# Redesigning a nanobody against a VapC toxin

The target is a type II toxin-antitoxin system VapC family toxin from Alteromonadales.

Target sequence: MADIINLTNYHPEHSDRILVDTNVWFWFTYASANEIHTDDKPSRYQIEKYPEFIGKVLDVGANLYHSPLNLAELAHLVERTEYKIYSSEHDVSRKAFRNIGECRERVVREVNKAWKSINDVSECIAHDLSPKSTELGLKLFSESTLDIYDSLYVTIAKEYKTNLILTDDTDFQSVDELSVLTARNH

Starting nanobody, numbered sequentially rather than by an antibody scheme: DVQLVESGGGLVQAGGSLRLSCAASGFFDEIAIAYWGRQAPGKGREWVSGILLSGQMKAYASSVKGRFTISRDNAKNTLYLQMNNLKPEDTALYYCVKLVKDKKDGSESDDDYKYWGQGTQVTVSS

Modelled complex:
């Protein structure tokens, strides 16, 4: 089981190496800049506590990290959110939504803005999806309640000694030798 | 080189307002984030509020949320902090900070990649 640390009880240290979950990146970037009127609307604490904590991390000079896996999930989250907003007033499939020019241009623009912001405040973990790292990720997937993307993400974090993960997802609590920084009160 | 000059501090009674300014001599377009910090006498440094230069994110410390508003005027290359409903515990030296985008070289020494102003004193009387 992971060590669970509530953000209100944690003071970042200069030596901290913090890997940030995609949902936290989504709240920090896209969701803070846009009005969301769908069931994807974040809770107030999610858009307040995580940006506050990231600010404190940057102030003490600690390291925030992202990975290329974050881009794939971020793009999915942005597109899904934009689709739900559009489809609340239009009868359209998700596939058809991708072919509406102005909607596509907006999704691309929002993903690029969010990704730039992530790169502006964090470093990319250099990693290869090797056969060995994939095997370790699959093993973690079988031993935890993480999905496969999060299992690969945690595998990378442990390899680069970024075992301090900023996330609101309680499934990360099922992982041994992990410290979870969360604003959730579970 | 970038130089940061804070202004707008002073003495104010509790419940009052002040607006701080941070004028920069260089362009902010290479900066990932600019923020306000404060340091009360005999206490450690406290992060107050930050903004990405693109304006995409604004964040606030819990102690100031709802009372302080950060903003930026790109034309004047100036960062602002509007402080309302001031309390005695807001008394501090307020300073602005610019972070350089390339953090790989600065991860071991923040001072190499941070630019600091001299600060402006805010004193809130009860």
């Amino acid at each position: 089981m992971a060590d669970i640390i509530n953000l209100t009880n944690y003071h970042p240290e200069h030596s901290d190496r913090i890997l940030v979950d995609t949902n936290v990146w989504f709240w920090f970037t896209y969701a803070s800049a846009n009005e969301i009127h769908t069931d994807d609307k974040p809770s107030r604490y999610q858009i307040e506590k995580y940006p506050e904590f990231i600010g404190k991390v940057l102030d003490v000079g600690a390291n925030l990290y992202h990975s290329p896996l974050n881009l794939a999930e971020l793009a999915h989250l942005v597109e899904r959110t934009e689709y739900k907003i559009y489809s609340s007033e239009h009868d359209v499939s998700r596939k058809a939504f991708r072919n509406i020019g102005e909607c596509r241009e907006r999704v691309v623009r929002e993903v690029n803005k969010a990704w730039k912001s992530i790169n502006d405040v964090s470093e990319c973990i250099a990693h290869d999806l090797s056969p060995k790292s994939t095997e370790l990720g699959l093993k973690l997937f079988s031993e935890s309640t993480l999905d496969i993307y999060d299992s690969l993400y945690v595998t990378i974090a442990k390899e680069y000694k970024t075992n301090l993960i900023l996330t609101d997802d309680t499934d990360f609590q099922s992982v041994d030798e992990l410290s979870v920084l969360t604003a959730r009160n579970h | 080189d970038v130089q940061l000059v804070e202004s707008g501090g002073g003495l104010v009674q509790a419940g009052g307002s002040l607006r701080l300014s941070c004028a920069a001599s260089g362009f902010f377009d290479e900066i990932a984030i600019a923020y306000w910090g404060r340091q009360a006498p005999g206490k450690g440094r406290e992060w107050v509020s930050g903004i990405l230069l693109s304006g995409q994110m604004k964040a606030y410390a819990s102690s100031v949320k709802g009372r302080f508003t950060i903003s930026r005027d790109n034309a004047k290359n100036t960062l602002y902090l509007q402080m309302n409903n001031l309390k005695p515990e807001d008394t501090a030296l307020y300073y602005c900070v610019k972070l350089v985008k390339d953090k790989k070289d600065g991860s071991e020494s923040d001072d190499d990649y941070k630019y600091w102003g001299q600060g402006t004193q805010v004193t809130v009387s009860s």

Every structure and binding outcome here is computed rather than measured.

## Ile33→Tyr

What does Ile33→Tyr do in CDR1? It brings a predicted gain and becomes the template. Isoleucine rests against the target's Leu58, while tyrosine also reaches Val121. The larger ring probably covers more of this hydrophobic patch.

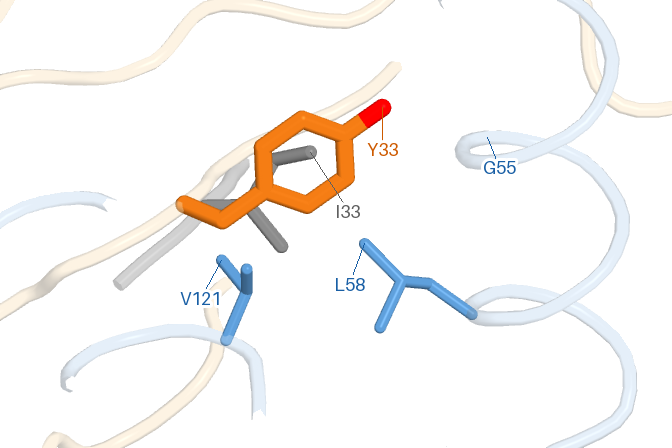
Ile33→Tyr beside target Gly55, Leu58 and Val121, with the old side chain gray, the new one orange and target residues blue. Dashes in these pictures mark polar contacts in a single prediction; the text goes by what most predictions agree on, which may be fewer bonds.

## Met57→Arg

How does Met57→Arg fare in CDR2? The predicted loss is large. Methionine lies against the target's Phe28 and Ser32, but with arginine the nanobody cannot be placed reliably. A long, charged side chain may be hard to bury here.

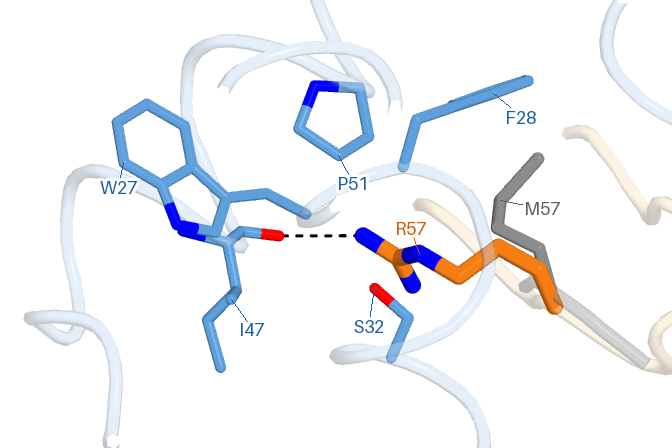
Met57→Arg with target Trp27, Phe28, Ser32, Ile47 and Pro51.

## Leu99→Tyr/Lys103→Arg

What comes of Leu99→Tyr/Lys103→Arg in CDR3? The pair yields a predicted gain and is carried forward. Leu99 has no consistent contact, whereas Tyr99 grazes the target's Asp120 and Val121. Arg103 gives up lysine's faint touch on target Asp120, and the binder's Tyr33 leaves target Val121. These small shifts neither explain the gain nor show which change matters.

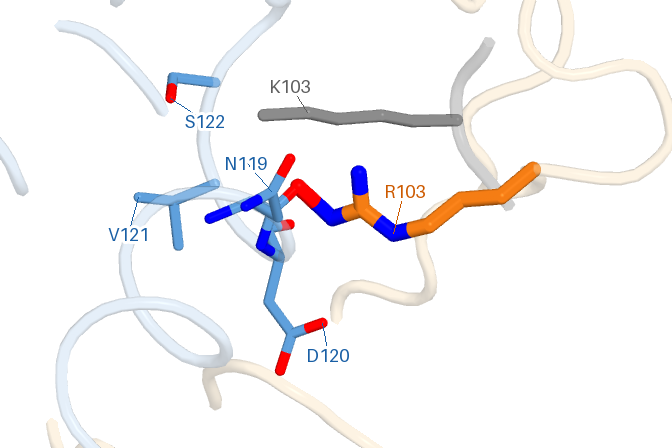
Lys103→Arg near target Asn119, Asp120, Val121 and Ser122, with the old binder overlaid on the new pose.

## Lys101→Asn

And Lys101→Asn, in the same loop? A large predicted loss follows. Lysine sits against the target's Asp120 and Ser122. Asparagine still meets Asp120 and hydrogen-bonds to the target backbone at Asn119 and Ser122. Those bonds apparently cannot replace a long, positive side chain beside an acidic surface.

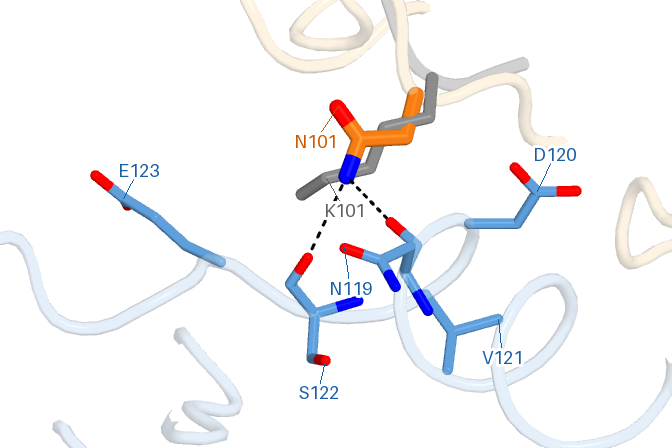
Lys101→Asn with the target stretch from Asn119 to Glu123.

## Tyr35→Arg

How does CDR1 respond to Tyr35→Arg? With a large predicted loss. Tyrosine leans on the target's Asp59 and hydrogen-bonds to it, while the arginine design has no dependable pose. Opposite charges might seem a natural match, but the binder's Arg45 already pairs with Asp59, and another arginine may crowd it.

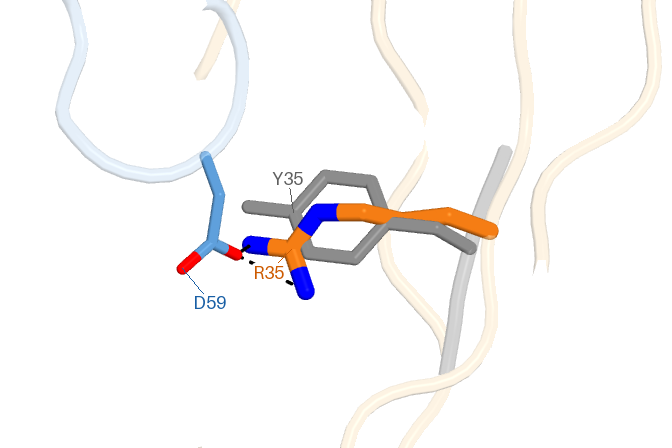
Tyr35→Arg beside target Asp59.

## Tyr35→Phe

What about Tyr35→Phe, which removes only the hydroxyl? The predicted loss is large. The ring still touches the target's Asp59, but the hydrogen bond is gone. That bond probably matters because a partly buried carboxylate needs polar partners.

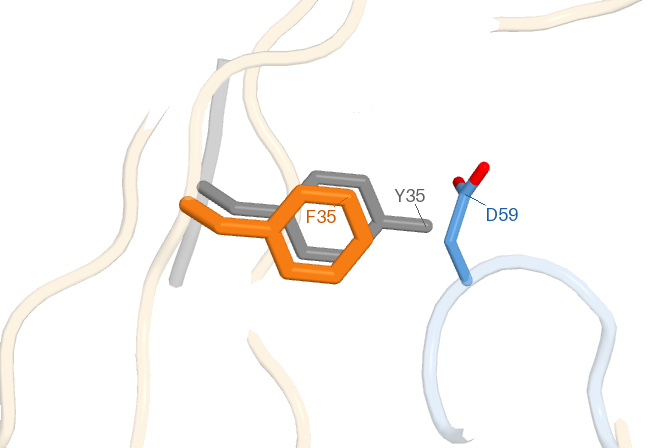
Tyr35→Phe beside target Asp59.

## Tyr33→Asp/Gly55→Leu

What happens with Tyr33→Asp/Gly55→Leu, spanning CDR1 and CDR2? The result is a large predicted loss, with no trustworthy pose. In the template, Tyr33 covers the target's Leu58, and the binder's Gly55 makes no lasting contact. A charge against a hydrophobic patch is a plausible cause, but the added leucine could also contribute.

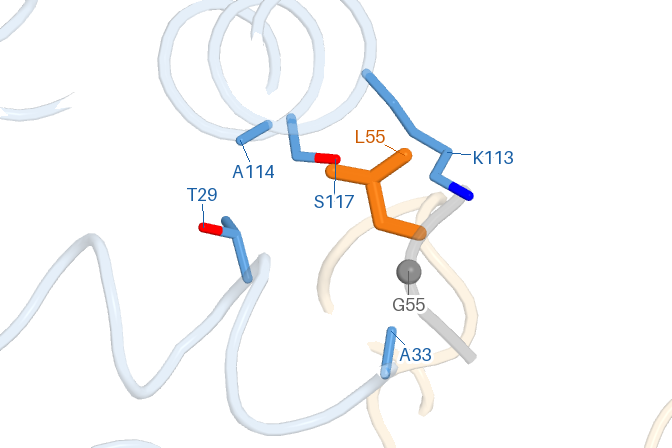
Binder Gly55→Leu near target Thr29, Ala33, Lys113, Ala114 and Ser117, with the variant overlaid on the earlier pose.

## Met57→Ala

Where does Met57→Ala take CDR2? To a predicted gain, making this the template. Methionine touches the target's Phe28, Ser32 and Pro51, whereas alanine nestles against Thr29, Ser32 and Ala33. The binder's Leu52 picks up target Thr29 and Ser117, although framework Lys65 loses its salt bridge to target Glu48. A small side chain may let the loop settle closer, which would also fit the loss with arginine.

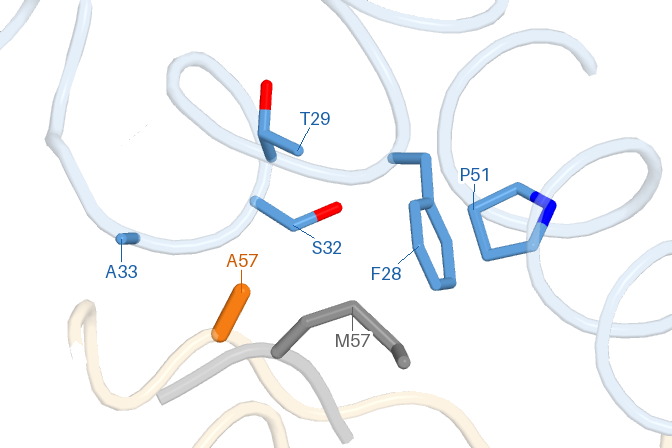
Met57→Ala with target Phe28, Thr29, Ser32, Ala33 and Pro51.

## Tyr33→Ala/Ala57→Pro

How do CDR1 and CDR2 take Tyr33→Ala/Ala57→Pro? The design suffers a large predicted loss and has no reliable placement. Alanine removes the ring that now meets the target's Phe28 and Leu58. Proline constrains the backbone where Ala57 fits against target Thr29, Ser32 and Ala33. Either could be responsible.

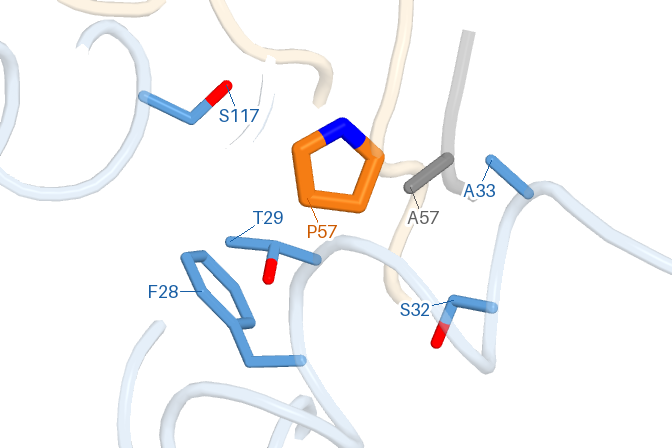
Ala57→Pro with target Phe28, Thr29, Ser32, Ala33 and Ser117.

## Glu108→Val/Asp110→Ser

What is the effect of Glu108→Val/Asp110→Ser in CDR3? Predicted binding is essentially unchanged, so the template stays. Glu108's backbone hydrogen bond to the target's His14 disappears, as do Asp110's glancing contacts with target His14 and Asp59 through Gly61. Neither replacement holds a contact.

Elsewhere, the binder's Lys65 regains target Glu48 and its Tyr99 hydrogen-bonds to the backbone of target Leu58, but its Glu30 approaches the like-charged target Asp120. These shifts may cancel out.

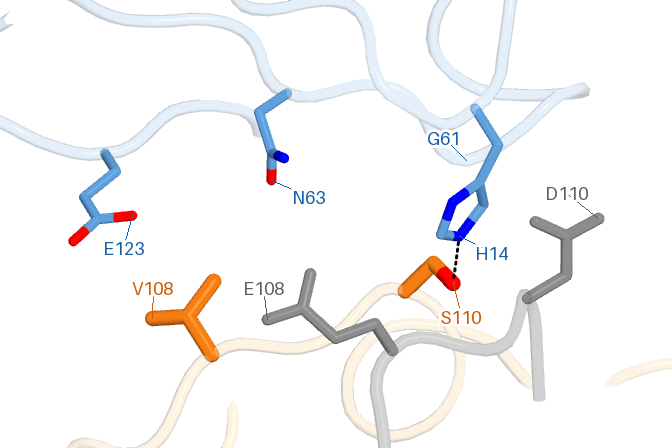
Glu108→Val/Asp110→Ser near target His14, Gly61, Asn63 and Glu123, with the old binder overlaid on the new pose.

## Ala32→Gly/Lys101→Arg

What does Ala32→Gly/Lys101→Arg do across CDR1 and CDR3? It delivers a predicted gain, and both changes join the template. Both old residues rest on the target's Asp120, to which Gly32 now makes a backbone hydrogen bond.

Arg101 lies along target Asp120, Val121 and Ser122 and bonds backbone to backbone with Asp120. It also hydrogen-bonds to target Asn63 and forms a salt bridge with Glu123. Arginine's reach and charge seem well suited here, consistent with the asparagine result, though glycine may share the credit.

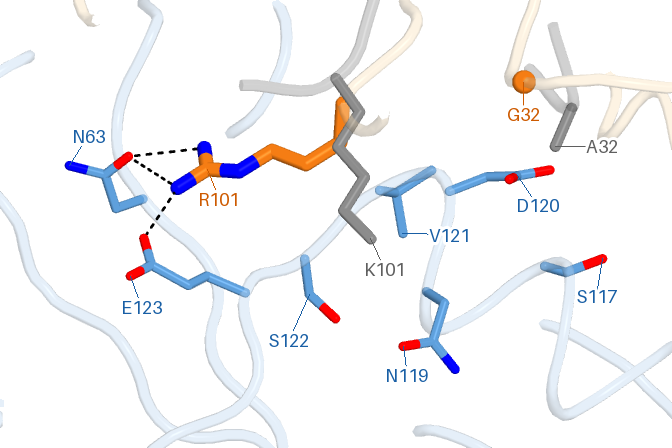
Ala32→Gly/Lys101→Arg with target Asn63, Ser117 and Asn119 through Glu123.

## Ser107→Gly/Lys114→Asn

How does Ser107→Gly/Lys114→Asn play out in CDR3? It registers a predicted loss and is set aside. Neither residue at 107 engages the target consistently. Lys114 hydrogen-bonds to the backbone of target Leu58 and Asp59 and lies against Asp59, contacts the shorter asparagine lacks. Framework Trp47 also loses target Asp59. Removing lysine is the likelier cause, though it is not tested alone.

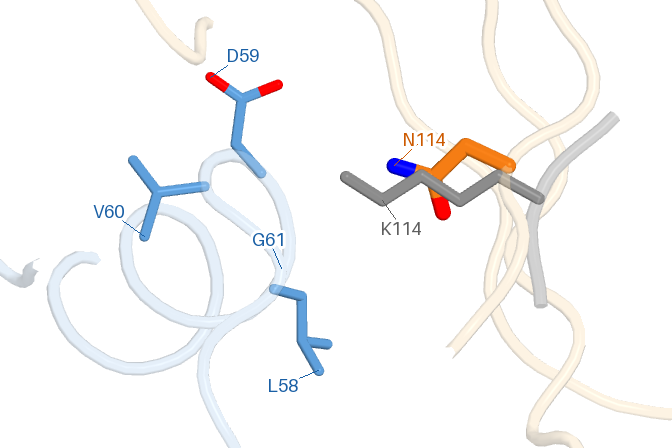
Lys114→Asn with target Leu58, Asp59, Val60 and Gly61.

## Ser109→Arg

What follows from Ser109→Arg in CDR3? The prediction hardly moves, and the template keeps serine. Neither side chain has a stable target contact, so the added charge presumably finds no partner.

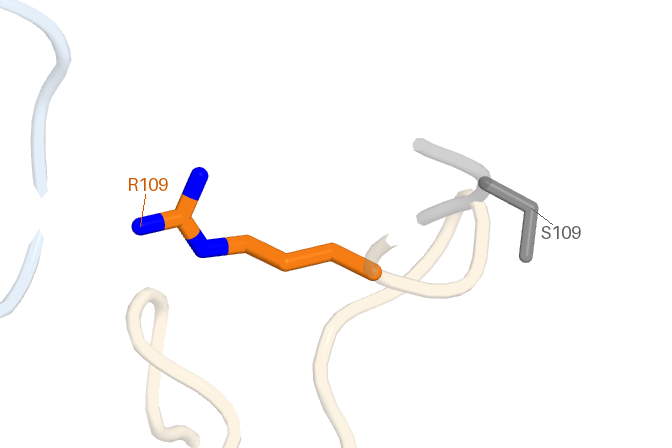
Ser109→Arg, with the old binder overlaid on the new pose and no target residue close enough to draw.

## Leu52→Phe/Gly55→Gln

How does CDR2 handle Leu52→Phe/Gly55→Gln? It comes out about level in predicted binding and is not adopted. Phenylalanine meets the same target residues as leucine: Phe28, Thr29 and Ser117. Glutamine trades glycine's light brush with target Ala33 and Lys113 for a hydrogen bond to Ser117. At target Asp59, framework Tyr95 gains a hydrogen bond while the binder's Lys114 stops packing. The extra bulk seems tolerated without net benefit.

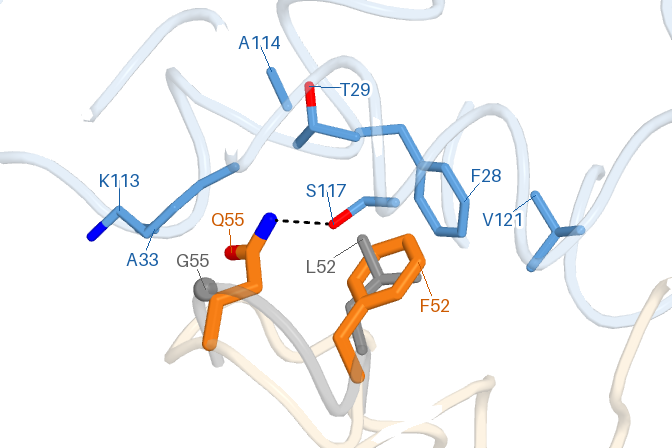
Leu52→Phe/Gly55→Gln with target Phe28, Thr29, Ala33, Lys113, Ala114, Ser117 and Val121.

## Tyr33→Ile/Leu52→Lys

What happens to CDR1 and CDR2 with Tyr33→Ile/Leu52→Lys? A large predicted loss results, and the pose becomes uncertain. Tyr33 had spanned the target's Phe28, Leu58 and Val121, with the binder's Leu52 against target Phe28, Thr29 and Ser117. The starting design accommodates Ile33, so burying lysine's charge is the stronger suspect, although losing the ring probably contributes.

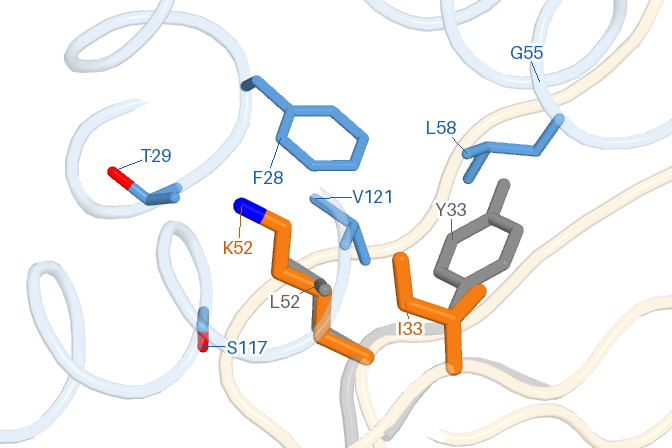
Tyr33→Ile/Leu52→Lys near target Phe28, Thr29, Gly55, Leu58, Ser117 and Val121, with the variant overlaid on the earlier pose.

## What this target wants

The best design carries Ala32→Gly/Ile33→Tyr/Met57→Ala/Leu99→Tyr/Lys101→Arg/Lys103→Arg. It shows a large predicted gain over the start, with a confidently modelled interface.

Final sequence: DVQLVESGGGLVQAGGSLRLSCAASGFFDEIGYAYWGRQAPGKGREWVSGILLSGQAKAYASSVKGRFTISRDNAKNTLYLQMNNLKPEDTALYYCVKYVRDRKDGSESDDDYKYWGQGTQVTVSS

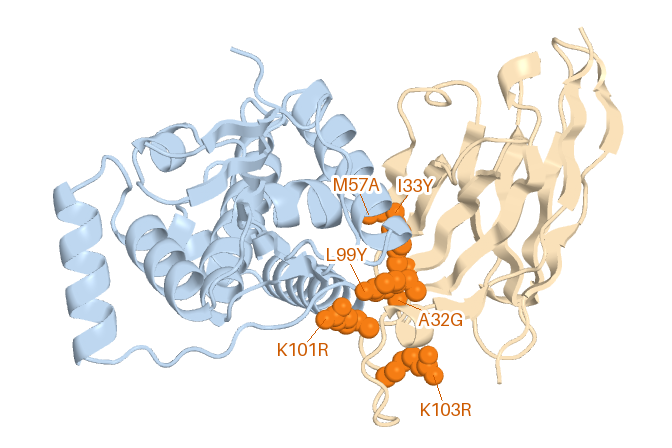
The final complex, with the target pale blue, the binder pale orange and side chains that differ from the start as orange spheres.

The predictions favor hydrophobic cover for the target's Phe28, Leu58 and Val121, supplied by the binder's Tyr33, Tyr99 and leucine or phenylalanine at 52. At binder position 57 they prefer a small alanine against target Thr29 and Ser32.

The target's acidic sites appear to need well-placed polar partners. Around its Asp59, the binder offers Tyr35's hydroxyl, framework Arg45's salt bridge and Lys114's backbone-directed bonds, with Trp47 packed alongside. Along target Asp120 to Glu123, the predictions favor a long, positive side chain at binder 101, best seen as arginine paired with Gly32.

They disfavor arginine at binder 35 or 57, removing Tyr35's hydroxyl, and asparagine at 101. Paired changes also caution against charge at 33 or 52 and against shortening Tyr33 or Lys114. The changes tried at binder 108 to 110 make little predicted difference.